Side-chain replacements in a minibinder against an IS30 family transposase

The target is an IS30 family transposase from an unclassified Spiroplasma.

Target sequence, possibly a single domain: MKKIYWEKAKINLINKKKLGAELINCKSIHERNLIIPNIKNIQEFGHLEGDTIVGKDHKSSIITLADIWSKTTIPLKTKNHKAESITQSIIKFISKLIPGTIKTITFDRGKEFSKWKLIEKNCNVKIYFADAGKPCQRGLNENNNGILRRYLPKSTDLSSYKQKDLNSIAFQINSTPRKSLSYKRPIDLIQLF

Starting binder sequence: MPWFDLLSPENQKEADSLIKEYKDIVKNKGSKEDLKKIRKKLRKFRKEVEKEIGPEVAKFILI

Here is the predicted structure of the unmutated complex.
């Protein structure tokens, strides 16, 4: 009985180590909050929360980025739900923006974001991770995904959507007045240089 | 890039060129005057694109 408990405890520690090794040098949302203590109030575009929504086949996905300040919704087409494809789609998006436009992205600890170092390397963006099992730390993503699901129901084959279709949906969403923005639209908060 | 996919192929090439110029200025620690000049080009380009895709969508291009 003691040997069985030791082996079970050892297996759990090994599994915890493997997950930690992929994210061992990652920065937490608490470090982000220490560096940017008023991130919700600094009125600065480019601090994103990132997530995914998955299609009915459980293989297709759409990346859902949302700006913490403006509530701007940015859906990105990706080839599949794998970390490499998600990472490349994010890098491609950021590479088409003026340098410094995207400053930080905060993800959950999903394996689909395990290649986060490539985003930091290629885009000069700081990546942070929310605590495991604490969805309240990323309430913007929960609300944003809920809004997107009105246009992309769970029964939807996400693989059939092109980026231009997602752009049209995003424009409708970002042109909608938000109670949380005192009925301004996300597009009204985007600063033009 | 979600917004630039609404651009014509010609405007996509110009957007890519302007972004590259901006990146080169930043990489080479260019002057405030160099940044001011490229920002003026970007505003002019955004105004031209507004005629094609509308002012609200154009806000997301080159932000």
């Amino acid at each position: 009985m003691k040997k069985i408990y030791w082996e079970k405890a050892k297996i759990n520690l090994i599994n915890k180590k493997k997950l930690g090794a992929e994210l061992i040098n990652c920065k937490s949302i608490h470090e982000r909050n220490l560096i940017i203590p008023n991130i919700k109030n600094i009125q600065e575009f480019g601090h994103l929360e990132g997530d995914t929504i998955v299609g009915k086949d459980h293989k297709s996905s759409i990346i859902t980025l949302a700006d913490i300040w403006s509530k701007t919704t940015i859906p990105l087409k990706t080839k599949n739900h794998k970390a490499e494809s998600i990472t490349q789609s994010i890098i491609k998006f950021i590479s088409k923006l003026i340098p410094g436009t995207i400053k930080t992205i905060t993800f959950d600890r999903g394996k689909e974001f395990s290649k986060w170092k490539l985003i930091e390397k290629n885009c000069n963006v700081k990546i942070y991770f929310a605590d495991a099992g604490k969805p309240c730390q990323r309430g913007l993503n929960e609300n944003n995904n809920g809004i997107l699901r009105r246009y992309l129901p769970k029964s939807t084959d996400l693989s059939s959507y092109k980026q231009k279709d997602l752009n049209s949906i995003a424009f409708q969403i970002n042109s909608t007045p938000r109670k949380s923005l005192s009925y301004k639209r996300p597009i009204d908060l985007i600063q033009l240089f | 890039m979600p917004w630039f996919d609404l651009l014509s192929p010609e405007n996509q090439k110009e957007a890519d060129s302007l972004i590259k110029e901006y990146k080169d200025i930043v990489k080479n620690k260019g002057s405030k005057e160099d940044l001011k000049k490229i920002r003026k080009k970007l505003r002019k380009f955004r105004k031209e694109v507004e005629k094609e895709i509308g002012p609200e969508v154009a806000k997301f291009i080159l932000i």

Every structure and binding outcome here comes from computation, and none from measurement.

The first variant changes binder leucine 42 to tyrosine. In the starting design, our initial baseline, Leu42 lies in helix 2 against target Ile98 and Phe193. Predicted binding is stronger, and Tyr42 joins the baseline. The ring keeps both partners and may cover their nonpolar surfaces more fully. Elsewhere, binder Lys59 gains a hydrogen bond to the backbone of target Ile190, while binder Ile63 loses its backbone hydrogen bond to target Thr101.

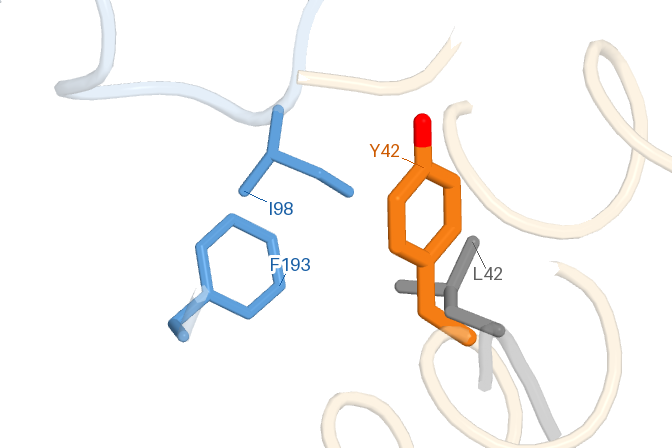
Leucine 42 to tyrosine, with the old side chain gray, the new one orange, and target Ile98 and Phe193 blue. The close-ups each come from a single predicted structure, whose polar contacts are dashed; only those that persist from model to model count as bonds in the text.

In binder helix 1, Asp16 forms a salt bridge with target Lys96. Changing aspartate 16 to serine brings a large predicted loss, so aspartate stays. The variant cannot be placed reliably on the target, probably because short, neutral serine cannot supply the charge that pairs with the lysine.

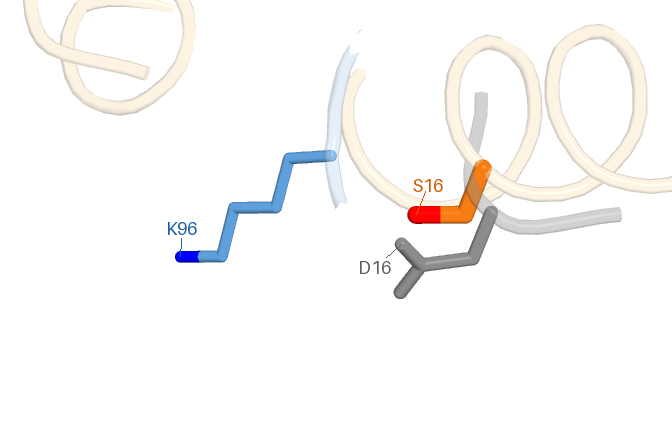
Aspartate 16 to serine, beside target Lys96.

The next replacement is phenylalanine 60 to leucine, in binder helix 3. Phe60 rests against target Thr72, Ala170, Phe171, Asn174 and Ile187. Predicted affinity falls, and the baseline stands. Of those partners, leucine retains only Phe171 and Ile187. It is still hydrophobic, but apparently too small to fill the space an aromatic ring occupies.

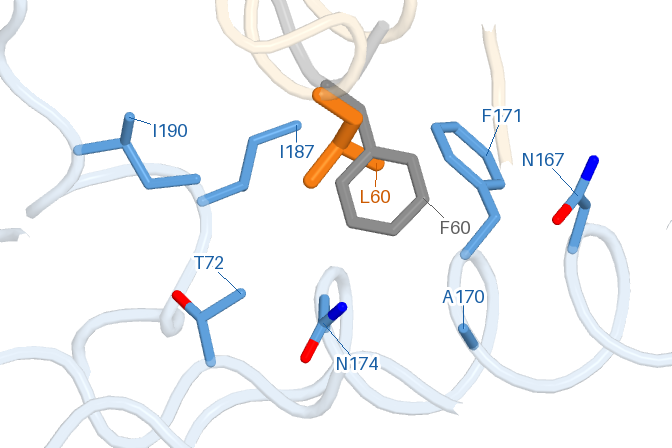
Phenylalanine 60 to leucine, among target Thr72, Ala170, Phe171, Asn174 and Ile187.

Changing glutamate 50 to glycine removes a side chain in binder helix 2 that has no lasting contact with the target. Predicted binding is essentially unchanged, and Glu50 is kept. Glycine makes no lasting contact either, although binder Lys59 loses its hydrogen bond to target Ile190. The side chain at position 50 seems to contribute little to the interface.

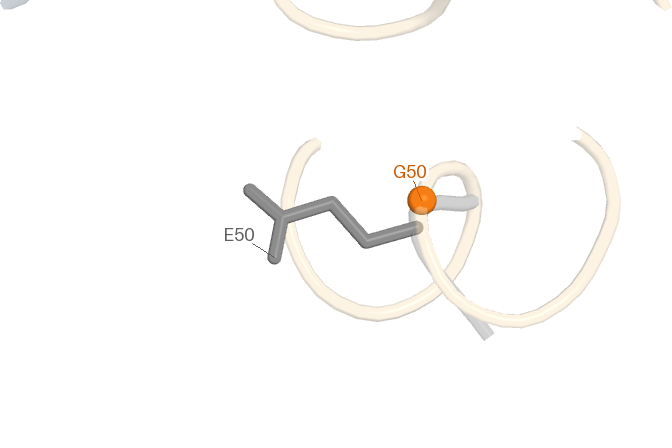
Glutamate 50 to glycine, with no target residue near enough to draw.

Changing phenylalanine 60 to tyrosine adds a hydroxyl to the binder ring that touches target Thr72, Phe171 and their neighbors. Computed binding goes down sharply, and the variant is set aside. No dependable arrangement of the complex emerges. A plausible reason is that the hydroxyl at the ring's tip would be crowded, or buried without a hydrogen-bond partner.

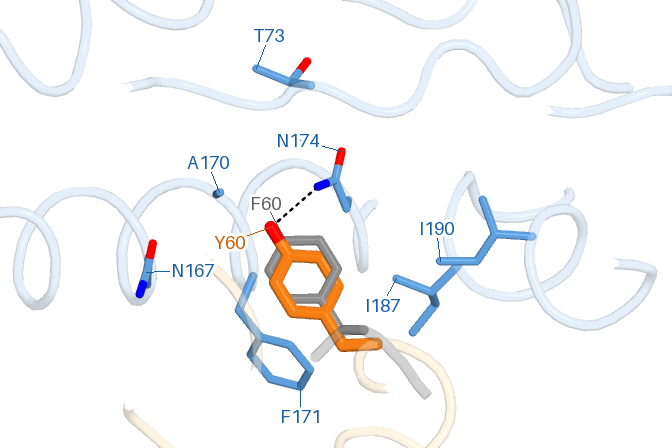
Phenylalanine 60 to tyrosine, near target Ala170, Phe171, Asn174 and Ile187.

Another variant changes phenylalanine 60 to glutamate, exchanging the ring that meets this same target patch for a carboxylate. Predicted binding is much weaker, leaving the baseline as it is. The binder's position becomes uncertain. Burying a charge in largely nonpolar surroundings is costly, and that cost probably adds to the loss of the ring.

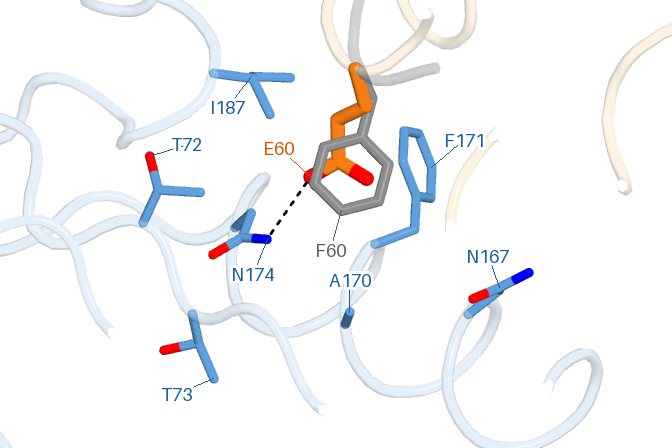
Phenylalanine 60 to glutamate, near target Thr72, Phe171, Asn174 and Ile187.

Binder Arg46, in helix 2, lies against target Leu192 and donates a hydrogen bond to the backbone of target Phe193. With arginine 46 to phenylalanine, predicted affinity falls steeply, so arginine remains. The model offers no trustworthy new contacts. Phenylalanine has neither a hydrogen-bond donor nor a positive charge, either of which may matter at this end of the target chain.

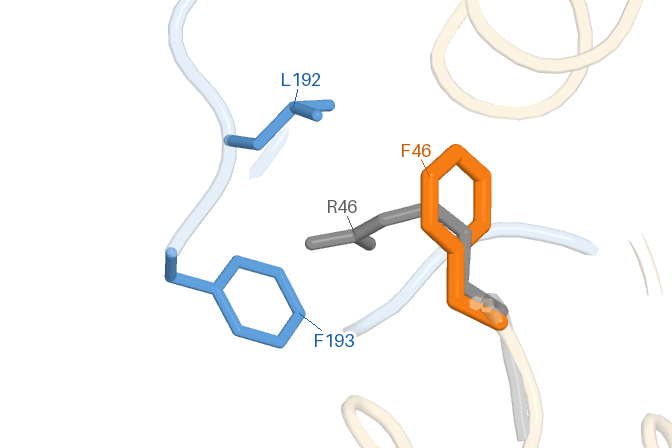
Arginine 46 to phenylalanine, with the designs superimposed beside target Leu192 and Phe193.

In the binder's opening loop, Trp3 touches target Ile74 and Asn167. Changing tryptophan 3 to asparagine leaves predicted binding about the same, and the baseline keeps tryptophan. Asn3 gives up Ile74 but stays against Asn167 and forms a hydrogen bond with it, while binder Asp5 reaches target Lys164. These new interactions may offset the lost nonpolar contact.

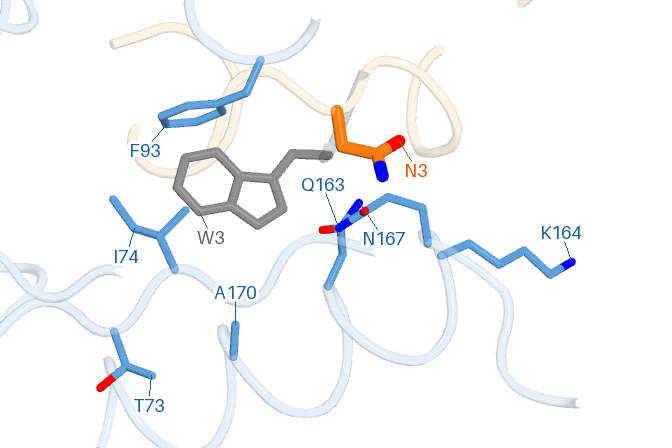
Tryptophan 3 to asparagine, near target Ile74, Phe93, Lys164 and Asn167.

Next comes arginine 46 to tyrosine, again replacing the binder side chain that meets target Leu192 and the backbone of Phe193. The result is a large predicted loss, and Arg46 stays. The complex has no well-defined arrangement. Tyrosine can donate a hydrogen bond yet fares like phenylalanine, which suggests that arginine's charge or flexible reach is what counts.

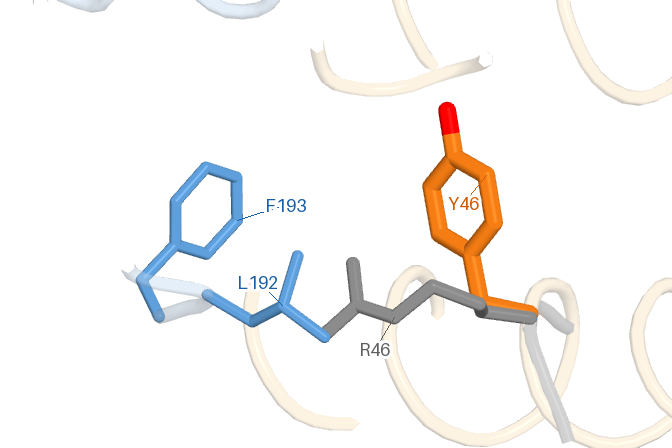
Arginine 46 to tyrosine, with the designs superimposed beside target Leu192 and Phe193.

Lys59, in binder helix 3, forms hydrogen bonds to the backbones of target Ile187 and Ile190 and lies along both residues and Leu192. When the replacement is lysine 59 to glutamate, predicted binding is greatly reduced, and lysine is retained. The variant finds no reliable position. Backbone carbonyl oxygens suit a positive hydrogen-bond donor and would likely repel a carboxylate.

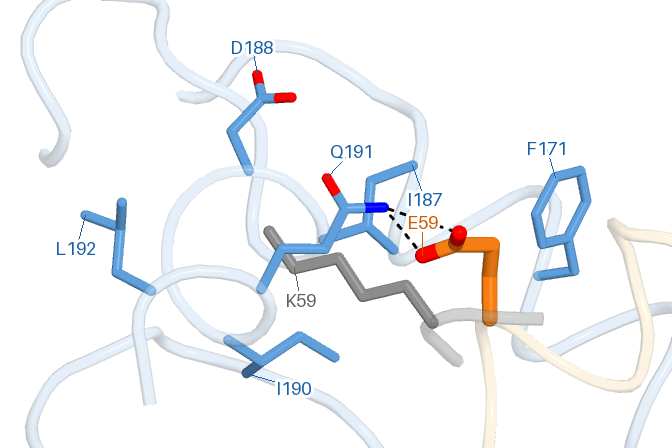
Lysine 59 to glutamate, near target Ile187, Asp188, Ile190 and Leu192.

Changing aspartate 16 to glutamate lengthens the binder side chain that pairs with target Lys96 while preserving its charge. Computed binding goes far down, so Asp16 remains. The model cannot settle where this variant sits. Together with the serine result, this suggests that the salt bridge depends on both a negative charge and its exact placement.

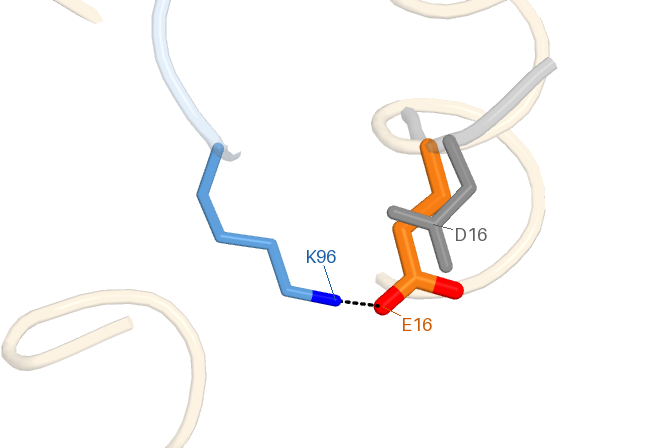
Aspartate 16 to glutamate, beside target Lys96.

One helical turn along, binder Ile19 contacts target Lys96 and Leu97. Changing isoleucine 19 to valine makes predicted binding much weaker, and the replacement is dropped. The new contacts are too uncertain to describe. Valine is only one carbon smaller, so close packing may be important here, though the contacts alone do not explain so large an effect.

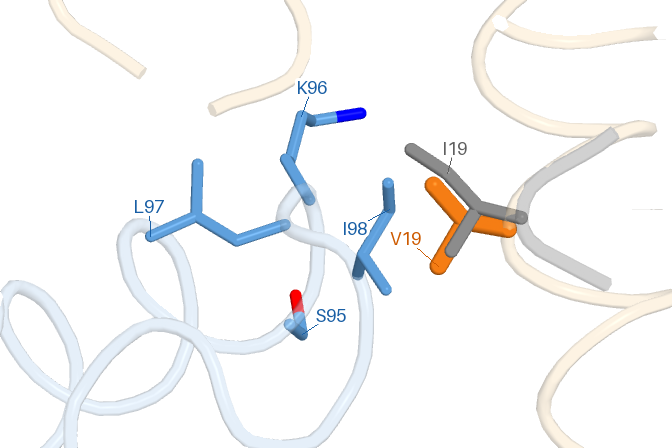
Isoleucine 19 to valine, beside target Ser95, Lys96, Leu97 and Ile98.

Changing phenylalanine 60 to tryptophan enlarges the binder ring that meets target Thr72, Ala170, Phe171, Asn174 and Ile187. Predicted affinity rises greatly, and Trp60 joins Tyr42 in the baseline. The binder shifts on the target: Trp60 keeps Thr72 and now reaches Phe45, Ile74 and Ile190. Binder Met1 leaves target Lys96 for Ile74, Pro75 and Asn167, while binder Trp3 releases Ile74 and Asn167. The broad indole probably fills this hydrophobic site better than phenylalanine or leucine, without tyrosine's projecting hydroxyl or glutamate's charge.

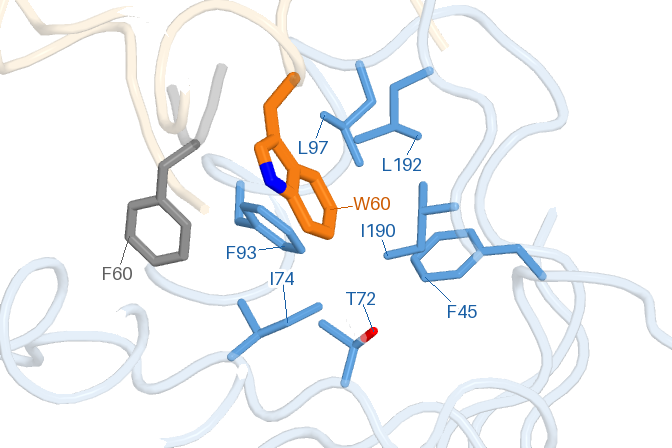
Phenylalanine 60 to tryptophan, with the designs superimposed among target Phe45, Thr72, Ile74 and Ile190.

At the binder's C terminus, Ile63 only grazes target Ile98, Thr101, Gln191 and Phe193. Changing isoleucine 63 to glutamine gives a large predicted loss against the new baseline, which is kept. No convincing placement is found. Even lightly engaged, the terminal side chain may need to be nonpolar to suit its hydrophobic neighbors.

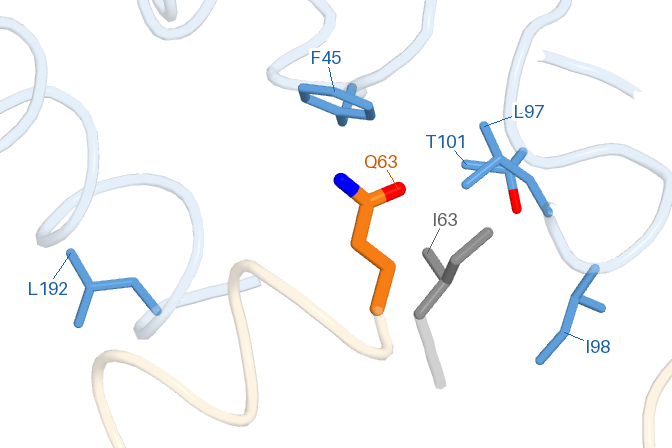
Isoleucine 63 to glutamine, near target Phe45, Ile98 and Thr101.

Changing isoleucine 63 to leucine moves the branch point of the same binder side chain, which brushes target Ile98 and its neighbors. Predicted binding is sharply reduced, so Ile63 stays. Leu63 settles against target Phe45 and Ile190, and binder Met1 leaves target Ile74, Pro75 and Asn167 for Lys96. Leucine may compete for the surface used by binder Trp60. Nonpolar character alone thus seems insufficient at position 63, where shape probably matters too.

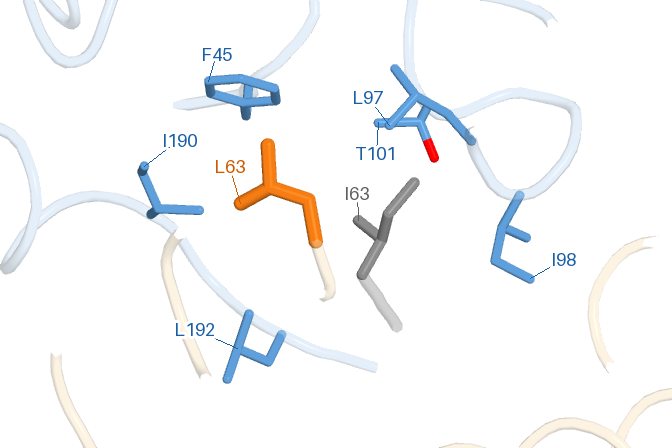
Isoleucine 63 to leucine, near target Phe45, Ile98, Thr101 and Ile190.

At the other end of the binder, Met1 lies against target Ile74, Pro75, Asn167 and Ala170. With methionine 1 to glutamate, computed binding goes down steeply, and methionine is kept. The bound arrangement becomes uncertain. This mostly nonpolar patch probably accommodates a flexible hydrophobic chain far more readily than a charged one.

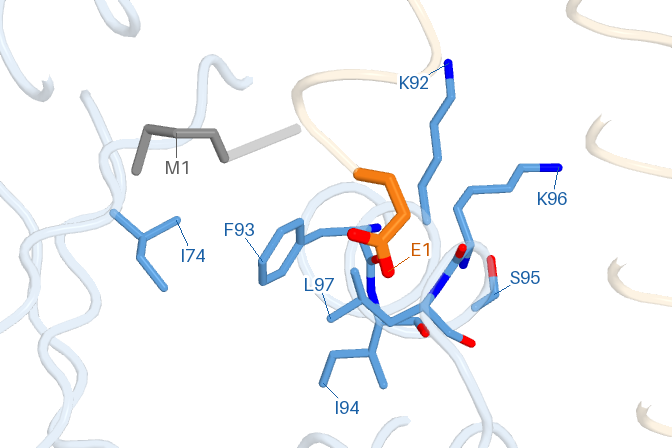
Methionine 1 to glutamate, with the designs superimposed near target Ile74, Phe93 and Lys96.

Changing arginine 39 to glutamate reverses a charge in binder helix 2, at a position with no persistent target contact in the baseline. Predicted affinity falls a long way, and Arg39 remains. Glu39 has no persistent contact either, but binder Met1 moves from target Ile74, Pro75 and Asn167 to Phe93 and Lys96. Local contacts do not explain the loss; a longer-range electrostatic effect is one possibility.

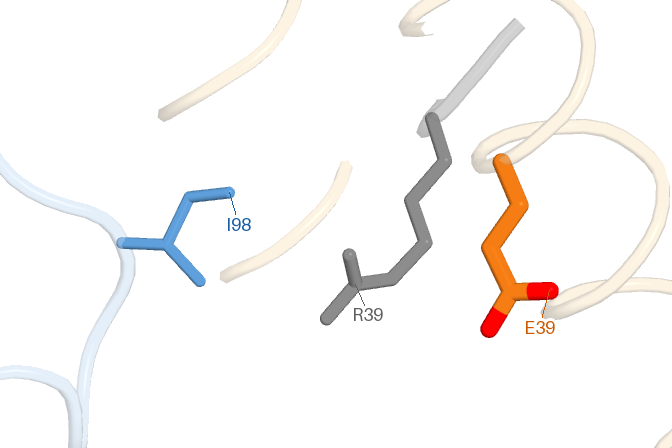
Arginine 39 to glutamate, with target Ile98.

The best design overall carries leucine 42 to tyrosine and phenylalanine 60 to tryptophan. Its predicted binding is much stronger than that of the starting design, and its interface is modelled with confidence.

Final binder sequence: MPWFDLLSPENQKEADSLIKEYKDIVKNKGSKEDLKKIRKKYRKFRKEVEKEIGPEVAKWILI

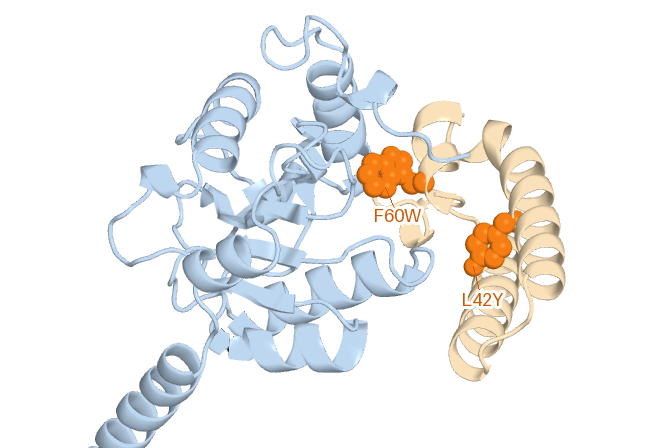
The whole final complex, with the target pale blue, the binder pale orange, and binder Tyr42 and Trp60 as orange spheres.

Against this target, the predictions favor well-fitted hydrophobic contacts. Chief among them is tryptophan at binder position 60, against target Phe45, Thr72, Ile74 and Ile190. Tyrosine at binder position 42 covers target Ile98, and methionine at position 1 suits the target patch around Ile74 and Pro75. Binder positions 19 and 63 favor isoleucine, even over the close relatives tried.

The predictions also favor particular charged residues on the binder: aspartate at 16 to pair with target Lys96, lysine at 59 beside target Leu192, and arginine at 39 and 46, although neither arginine holds a steady contact in the final complex. Binder positions 3 and 50 tolerate the replacements tried. The changes to avoid are glutamate at 1, 39, 59 or 60, leucine or tyrosine at 60, phenylalanine or tyrosine at 46, and a longer or uncharged side chain at 16.